# Editing a minibinder against a molybdate-binding protein

The target is the molybdate transport system substrate-binding protein from Pseudomonadota.

Target sequence: MGKIVHAVEINVLSGAAVEPGLHAAADIYRKQTGNQVKIAFATTPEMRRLVGEGVAPDVWIAPPAALDEFATSGRVDAAARVLLGRVGVGVAIRDGARKPDVSTVDAFKRAVLDADAVIYNRASSGLYVEALLQRLGLAEQIQAKTRRYIGTDMIGPLINGQGREIGFMPVVQILNWRGRGLQLAGPLPADIQHHTTYAAAPAPGSAGGLGFVRYLGTPEAKAVFARAGVE

Starting binder: MSLKEVFLKFKPFIEKINKELGLEYDEVVEFFDEMKDDPEQNRDEFIIVIEKVFKELFKENPDELKEYKGEIEKLKEELKEVKKR

The predicted pose of the binder on its target:
């Protein structure tokens, strides 16, 4: 058996949106270094609560403003952070469905009006989408065909649909379902897109955390995140 | 007062209506935290969400939330001023 008495254990607390890329990058890092990487996922509000309870991971992965906030409590070395990229919202359809044109705001509006169902979650991206559809003047027209779900409960209705169902979810999640029943019709047009930025930062004084954060900034790790849909 | 501080004061009421209205406290707070990272393009959407959430909160809890109405109105005005700039 390999001895791990000298292996560094690195505890990571991360936003869930970067999960596929983070797992892949951590697998490479474990193989390269022999270090143990343990990852837990939380929303930013959950992280804020855990900071207040004294939880002290070696690495935090969250939006930059949250990392700055946590730095004021001494939990984060924000100066050592590495930008991972940003995650936008996309239009999902089932495999085998005809891709609607969503490349411009006008095309997007037509796609929404032509759809047989409009499917999205109740999470933060769903709150954005709901408000966007209201601002675009579409909400009343699509009310009868709009279906809201909690979490991954929205996936089944999309995959098993019989018509022109369209869904909204983070691009990274659509790509995570690639080859498993979903395809990306396209990101939201730039003029109506919403991005969430993620960065990684170590705890102050954590050599193991600093090492992993620096790895996440390498071209290799950035390519892994890019393949997962992080821009 | 920050949006975070407003939601901390309203957490018990949000949790009370959560199951019936599908509003998740942590999801709402995360949405408002995202505004700080990308405020320029999406401010209209954030204001719409704020107004909808508080409208539902006051609809379901009018007497319990009356004392917080002024604080919420001030936050809504602050967001509108940031949007204009």
């Amino acid at each position: 058996m390999g001895k791990i008495v000298h292996a560094v254990e690195i505890n990571v607390l991360s936003g869930a949106a970067v999960e596929p890329g983070l797992h892949a990058a951590a697998d490479i890092y474990r193989k390269q270094t022999g270090n143990q990487v343990k990852i837990a996922f939380a929303t930013t509000p959950e992280m804020r609560r855990l900071v207040g309870e004294g939880v002290a991971p070696d690495v935090w992965i969250a939006p930059p403003a949250a990392l700055d906030e946590f730095a004021t409590s001494g939990r984060v070395d924000a100066a050592a952070r590495v930008l991972l990229g940003r995650v936008g919202v996309g239009v999902a359809i089932r495999d085998g469905a005809r891709k609607p044109d969503v490349s411009t705001v006008d095309a997007f509006k037509r796609a929404v009006l032509d759809a047989d169902a409009v499917i999205y979650n109740r999470a933060s991206s769903g709150l954005y989408v709901e408000a966007l559809l209201q601002r675009l003047g579409l909400a009343e027209q699509i009310q009868a065909k709009t279906r809201r779900y909690i979490g991954t409960d929205m996936i089944g209705p999309l995959i098993n649909g019989q018509g022109r169902e369209i869904g909204f979810m983070p691009v990274v999640q659509i790509l995570n379902w690639r080859g498993r029943g979903l395809q990306l019709a396209g990101p939201l047009p730039a003029d109506i897109q919403h991005h969430t930025t993620y960065a990684a930062a170590p705890a102050p004084g954590s050599a193991g955390g600093l090492g992993f954060v620096r790895y996440l900034g390498t071209p290799e790790a950035k390519a892994v995140f890019a393949r997962a849909g992080v821009e | 007062m920050s949006l975070k501080e407003v939601f901390l004061k309203f957490k018990p009421f949000i949790e009370k209506i959560n199951k019936e209205l599908g509003l998740e406290y942590d999801e709402v707070v995360e949405f408002f935290d995202e505004m700080k990272d990308d405020p320029e393009q999406n401010r209209d959407e954030f204001i719409i969400v704020i107004e909808k959430v508080f409208k539902e909160l006051f609809k379901e809890n009018p007497d319990e939330l009356k004392e917080y109405k002024g604080e919420i109105e001030k936050l809504k005005e602050e967001l509108k001023e940031v949007k204009k700039r």

All structures and binding outcomes here are computational predictions, not measurements from an assay.

## F31Y/E45I

The predicted verdict on F31Y/E45I is a severely impaired binder. In the starting design, binder F31 rests against target S124, L127 and Y128. Binder E45, on helix 3, lies along target Y128, A131 and L132 and forms a salt bridge with R135. Tyrosine adds only a hydroxyl, whereas isoleucine removes a charge and branches near the backbone. I suspect E45I, but the candidate has no reliable pose to inspect. The starting design remains the parent sequence.

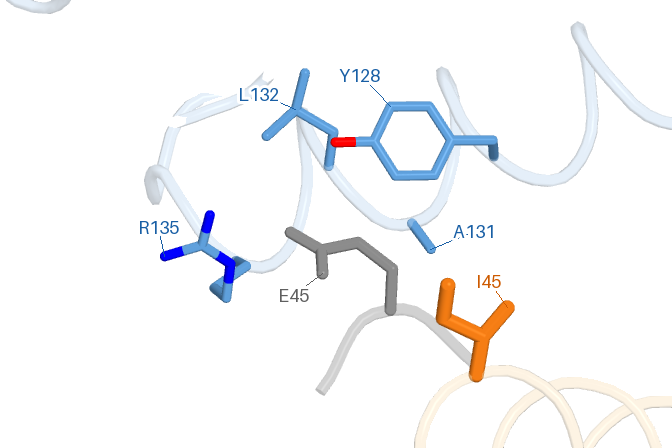
E45I laid onto the earlier pose beside target Y128, A131, L132 and R135, with the old side chain gray, the new one orange and target residues blue. Only one of the repeated predictions is pictured each time, with dashes for its possible hydrogen bonds; a bond that most other predictions lack is treated as absent in the text.

## D33L/E34T

D33L/E34T reduces predicted target engagement relative to the parent sequence. Both positions are on binder helix 2, where D33 pairs with target R48 and E34 hydrogen-bonds to target S124 and T196. Leucine cannot form a salt bridge, and threonine may be too short to replace glutamate. The placement is uncertain, so either loss could matter. Neither edit is kept.

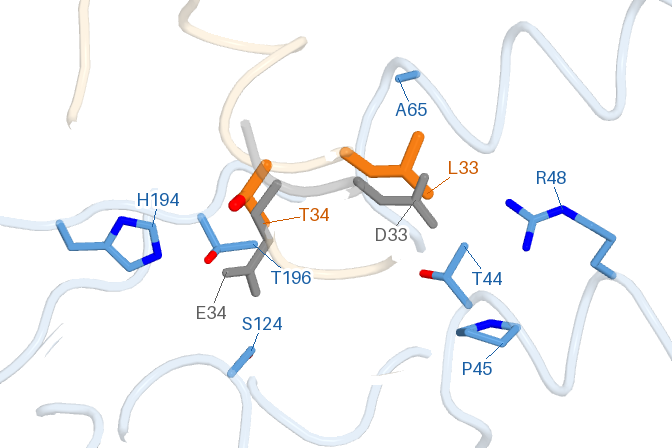
D33L and E34T with target T44, P45, R48, A65, S124, H194 and T196.

## F31Y/K52N

The computed binding outlook for F31Y/K52N is positive. Binder Y31 keeps phenylalanine's contacts with target S124, L127 and Y128. On helix 3, K52N trades a salt bridge with target E130 for a hydrogen bond to Q134, a pairing that suits their amide groups. Binder M35 also gains contact with target H194.

I can't divide the credit, but tyrosine is evidently tolerated at 31, which strengthens the earlier suspicion of E45I. This candidate becomes the parent sequence.

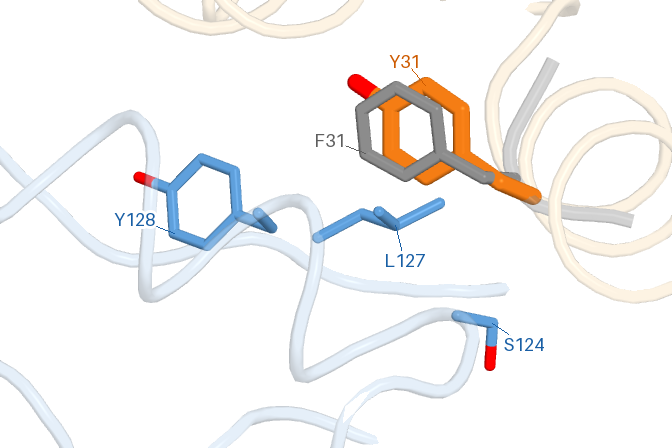
F31Y with target S124, L127 and Y128.

## I17A/N42Y

I'd call I17A/N42Y a heavy loser for predicted binding. Binder N42, in the loop between helices 2 and 3, touches target Y128 and hydrogen-bonds to H194 and the backbone of Q193. A tyrosine ring is unlikely to reproduce that compact amide's geometry. Binder I17, on helix 1, has no persistent target contact, though shrinking it could loosen the fold. No dependable pose emerges, and the parent sequence stands.

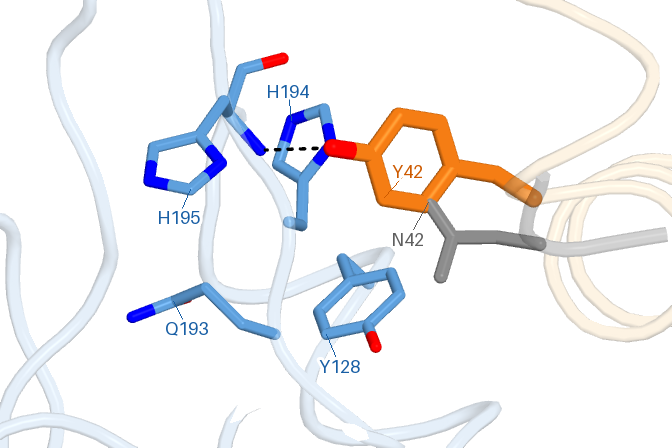
N42Y with target Y128, Q193, H194 and H195.

## E30L/E45Q

The E30L/E45Q variant probably binds far less strongly, going by the prediction. Binder E30, on helix 2, sits against target T43 and P45, and leucine takes away its polar tip. Glutamine at binder 45 preserves the length but lacks the charge that pairs with target R135. That charge may matter, although two edits and an unresolved pose leave the cause open. Both are dropped.

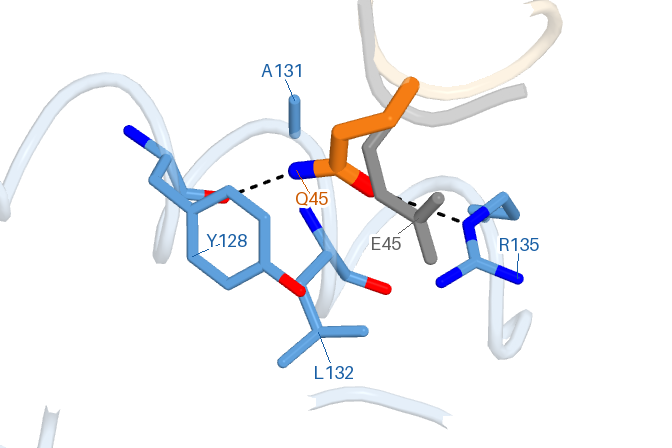
E45Q with target Y128, A131, L132 and R135.

## V49F/N52V

With V49F/N52V, predicted binding weakens sharply. Binder V49 makes a compact hydrophobic contact from helix 3 to target L127, where a phenyl ring may not fit. One turn along, valine at binder 52 cannot make asparagine's hydrogen bond to target Q134. Crowding and lost polarity are both plausible, but the model offers no convincing placement. The parent sequence is unchanged.

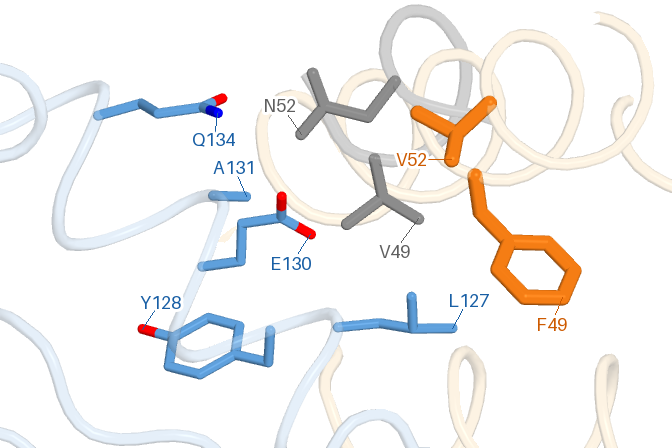
V49F and N52V laid onto the earlier pose beside target L127, Y128, E130, A131 and Q134.

## E34W/E45Q

For E34W/E45Q, the computed verdict is a much poorer binder. Binder W34 leans on target H194, giving up glutamate's hydrogen bond to S124 and contact with T196. Binder Q45 hydrogen-bonds to target R135 and the Y128 backbone, but has no salt bridge and no longer touches L132.

The pose also shifts: binder Y31 leaves target L127, and binder D26 comes near the like-charged target E46. The new contacts apparently don't compensate, and the edits are discarded.

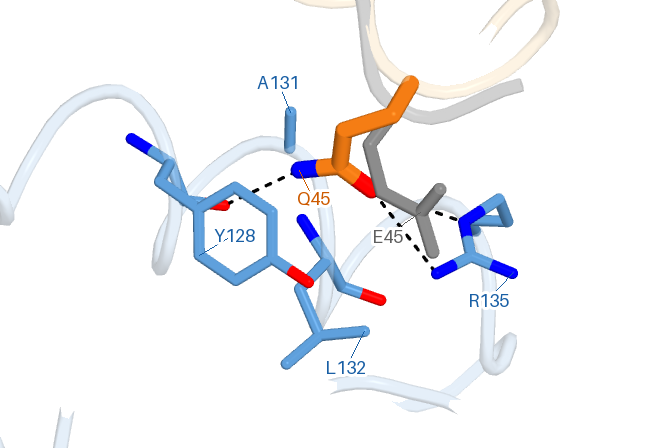
E45Q with target Y128, A131, L132 and R135.

## D26M/E45D

Predicted engagement with D26M/E45D falls far below that of the parent sequence. Binder D26, on helix 2, only grazes target P45 before methionine replaces it. Aspartate at binder 45 keeps the charge but is one methylene shorter. Taken with the isoleucine and glutamine candidates, this suggests the position needs reach as well as charge to meet target R135. Still, the pose is unreliable and D26M could contribute. Neither edit goes forward.

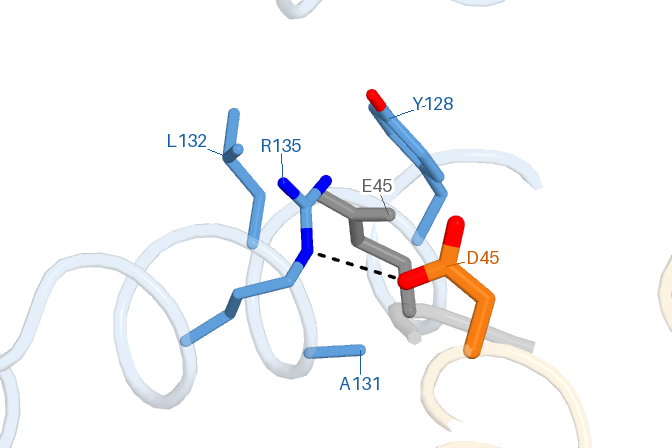
E45D with target Y128, A131, L132 and R135.

## D37Q/F58L

D37Q/F58L has a strongly positive predicted binding outlook. Binder D37, at the end of helix 2, hardly reaches target P64 and A65. The longer, neutral glutamine packs against P64 and donates a hydrogen bond to the A65 backbone. Nearby, binder Q41 gains a hydrogen bond to the target H195 backbone and binder N42 settles against target H194, while binder Y31 loses contact with target Y128.

Neither phenylalanine nor leucine at binder 58, on helix 3, consistently touches the target. D37Q is the more visible explanation, but F58L could help through the binder's own packing. Both enter the parent sequence.

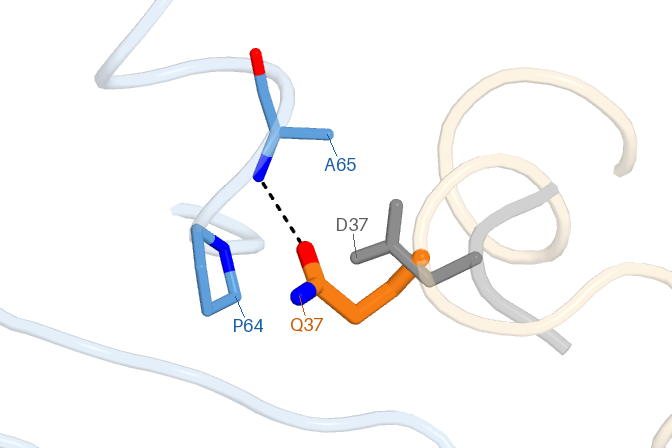
D37Q with target P64 and A65.

## E27T/D33E

I'd call E27T/D33E a major setback for modelled binding. On binder helix 2, T27 keeps glutamate's contact with target A123 and adds S124. Binder E33, like the aspartate before it, touches target T44, pairs with R48 and sits near the like-charged E69. These contacts don't explain the drop. Threonine's lower helix propensity is one possibility, but only a guess. The parent sequence stays.

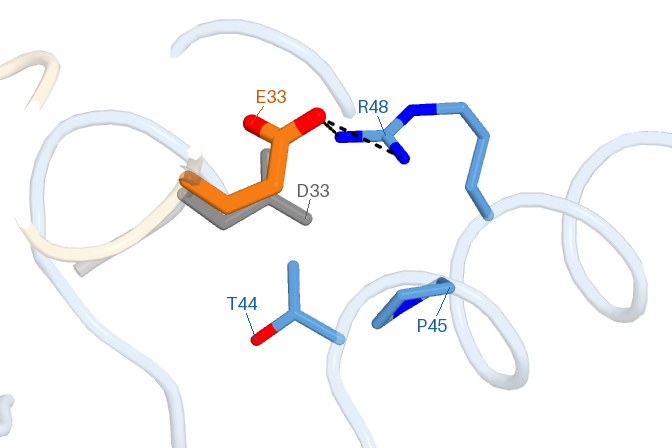
D33E with target T44, P45 and R48.

## K11Q/I48S

The model says K11Q/I48S probably binds much less strongly. Binder K11, on helix 1, lies near target R48, so glutamine should remove a repulsion. Binder I48, on helix 3, covers target A131 and the stems of Q134 and R135, and small, polar serine offers little of that hydrophobic surface. I48S looks the likelier cause, though there is no trustworthy pose to check. Both edits are set aside.

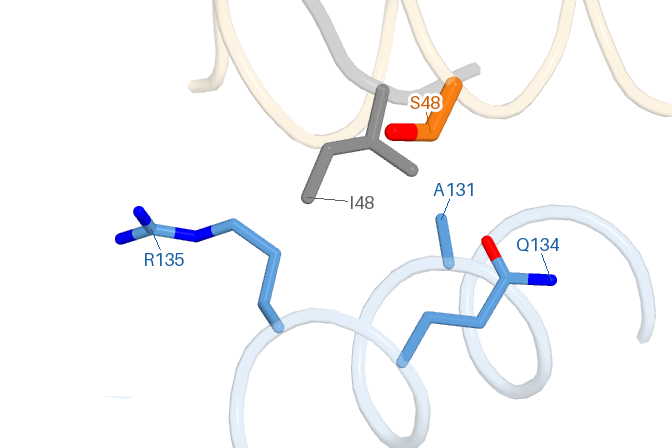
I48S with target A131, Q134 and R135.

## D44E/E45I

With D44E/E45I, computed binding drops steeply. Binder D44, at the start of helix 3, touches target R135, and the longer glutamate adds a salt bridge to it. Binder I45 keeps the packing against target Y128, A131, L132 and R135 but loses its own bridge.

Meanwhile, binder Q41 and N42 lose their hydrogen bonds to the target backbone at H195 and Q193, respectively, although binder E34 gains one to target T196. Moving the salt bridge over by one residue seems a poor substitute, perhaps because the adjoining loop is disturbed. The parent sequence is retained.

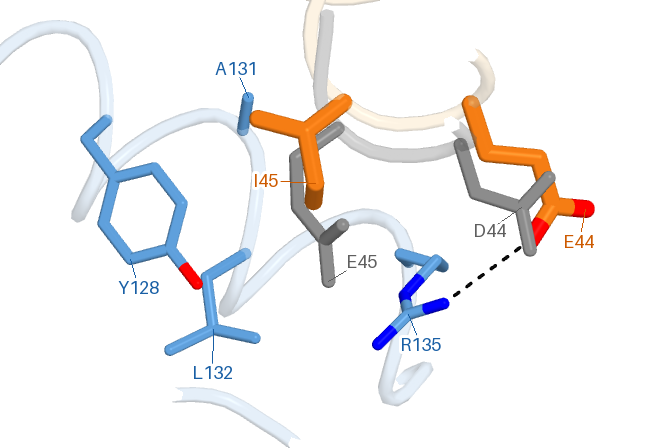
E45I and D44E with target Y128, A131, L132 and R135.

## E27I/D44Y

The predicted verdict for E27I/D44Y is a badly weakened binder. Binder E27 rests on target A123 and binder D44 on target R135, and the edits remove an acid from each spot. Isoleucine, like threonine earlier, puts a beta-branched residue into helix 2, while tyrosine adds bulk beside the arginine. With no credible pose, I can't tell which matters. Neither is adopted.

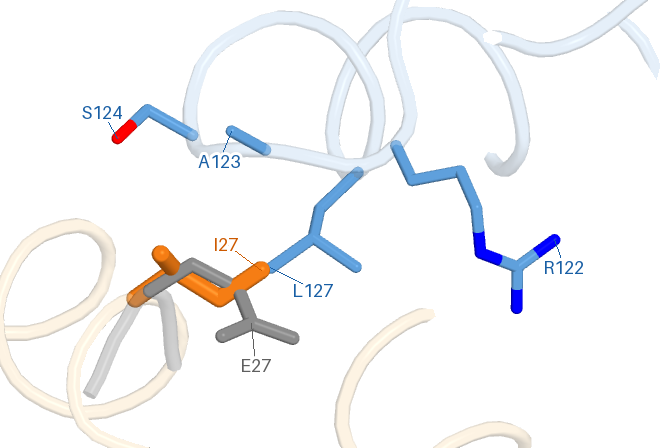
E27I with target R122, A123, S124 and L127.

## D33N/E56Q

D33N/E56Q greatly reduces modelled engagement compared with the parent sequence. Binder D33 forms a salt bridge with target R48, and binder E56, on helix 3, forms one with target R122. The amides have similar shapes but no charge, and they only brush those arginines. Binder E30 picks up a bridge to target R48, but leaves T43, and binder V29 loses target P45. The original charge pairs probably help position the helices. These edits are also dropped.

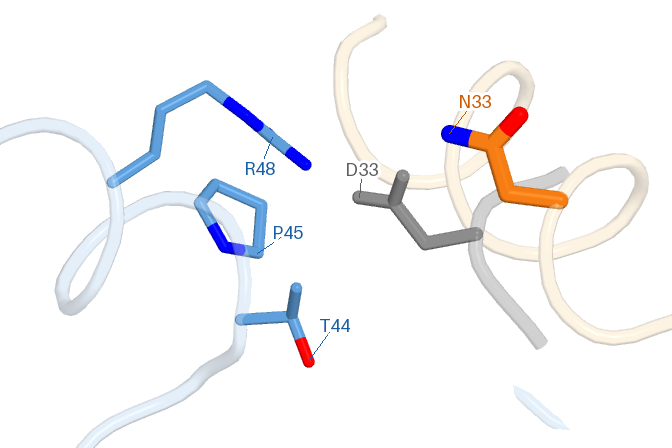
D33N with target T44, P45 and R48.

## I48F/V49L

The predicted binding outlook for I48F/V49L is strongly negative. Binder I48 fits against target A131, Q134 and R135, and binder V49 against target L127. Both replacements stay hydrophobic but are larger, and the complex has no well-defined pose. Alongside the I48S and V49F candidates, this suggests that size and shape matter here, though no edit is tested alone. The parent sequence stays as it is.

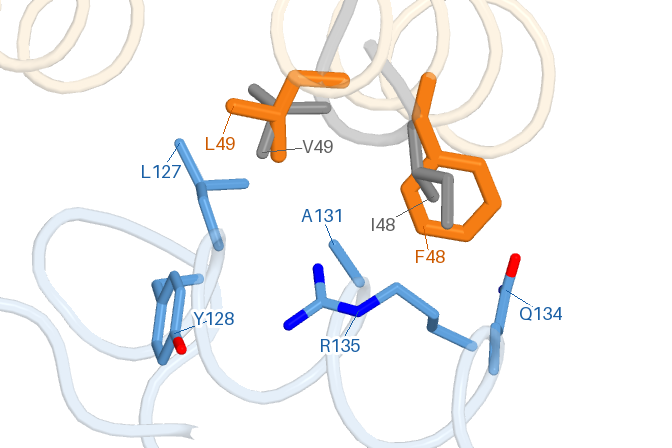
I48F and V49L with target L127, Y128, A131, Q134 and R135.

## What this target wants from a binder

The best design carries F31Y/D37Q/K52N/F58L. It has a confidently modelled interface and is predicted to bind far better than the start.

Final binder: MSLKEVFLKFKPFIEKINKELGLEYDEVVEYFDEMKQDPEQNRDEFIIVIENVFKELLKENPDELKEYKGEIEKLKEELKEVKKR

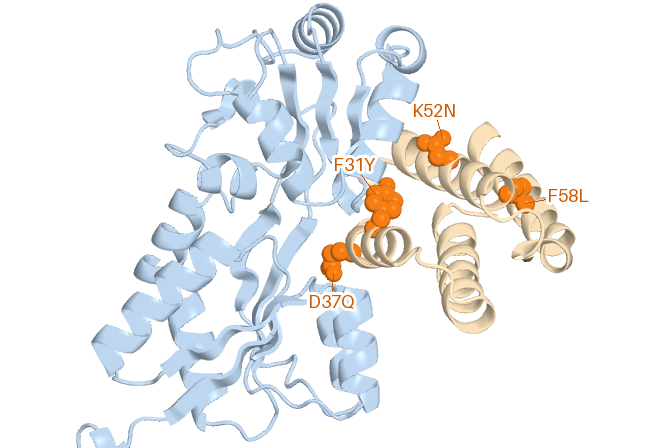
The whole final complex, with the target pale blue, the binder pale orange and side chains that differ from the start as orange spheres.

Against the target helix running from S124 to R135, the predictions favor an aromatic residue at binder 31, modest branched hydrophobics at 48 and 49, and an amide at 52 facing target Q134. They also favor acids opposite the target's arginines: binder E45 for R135, D33 for R48 and E56 for R122.

Polar side chains with the right reach complete the modelled interface. Binder E34 meets target S124, binder Q37 meets the target A65 backbone, and binder Q41 and N42 hold the target loop from Q193 to H195.

The predictions argue against neutralizing those acids, changing the length at binder 33 or 45, adding bulk at 34, 42, 48 or 49, shrinking 48, or putting a beta-branched residue at 27. Since every candidate combines two edits, each single-position preference remains an inference.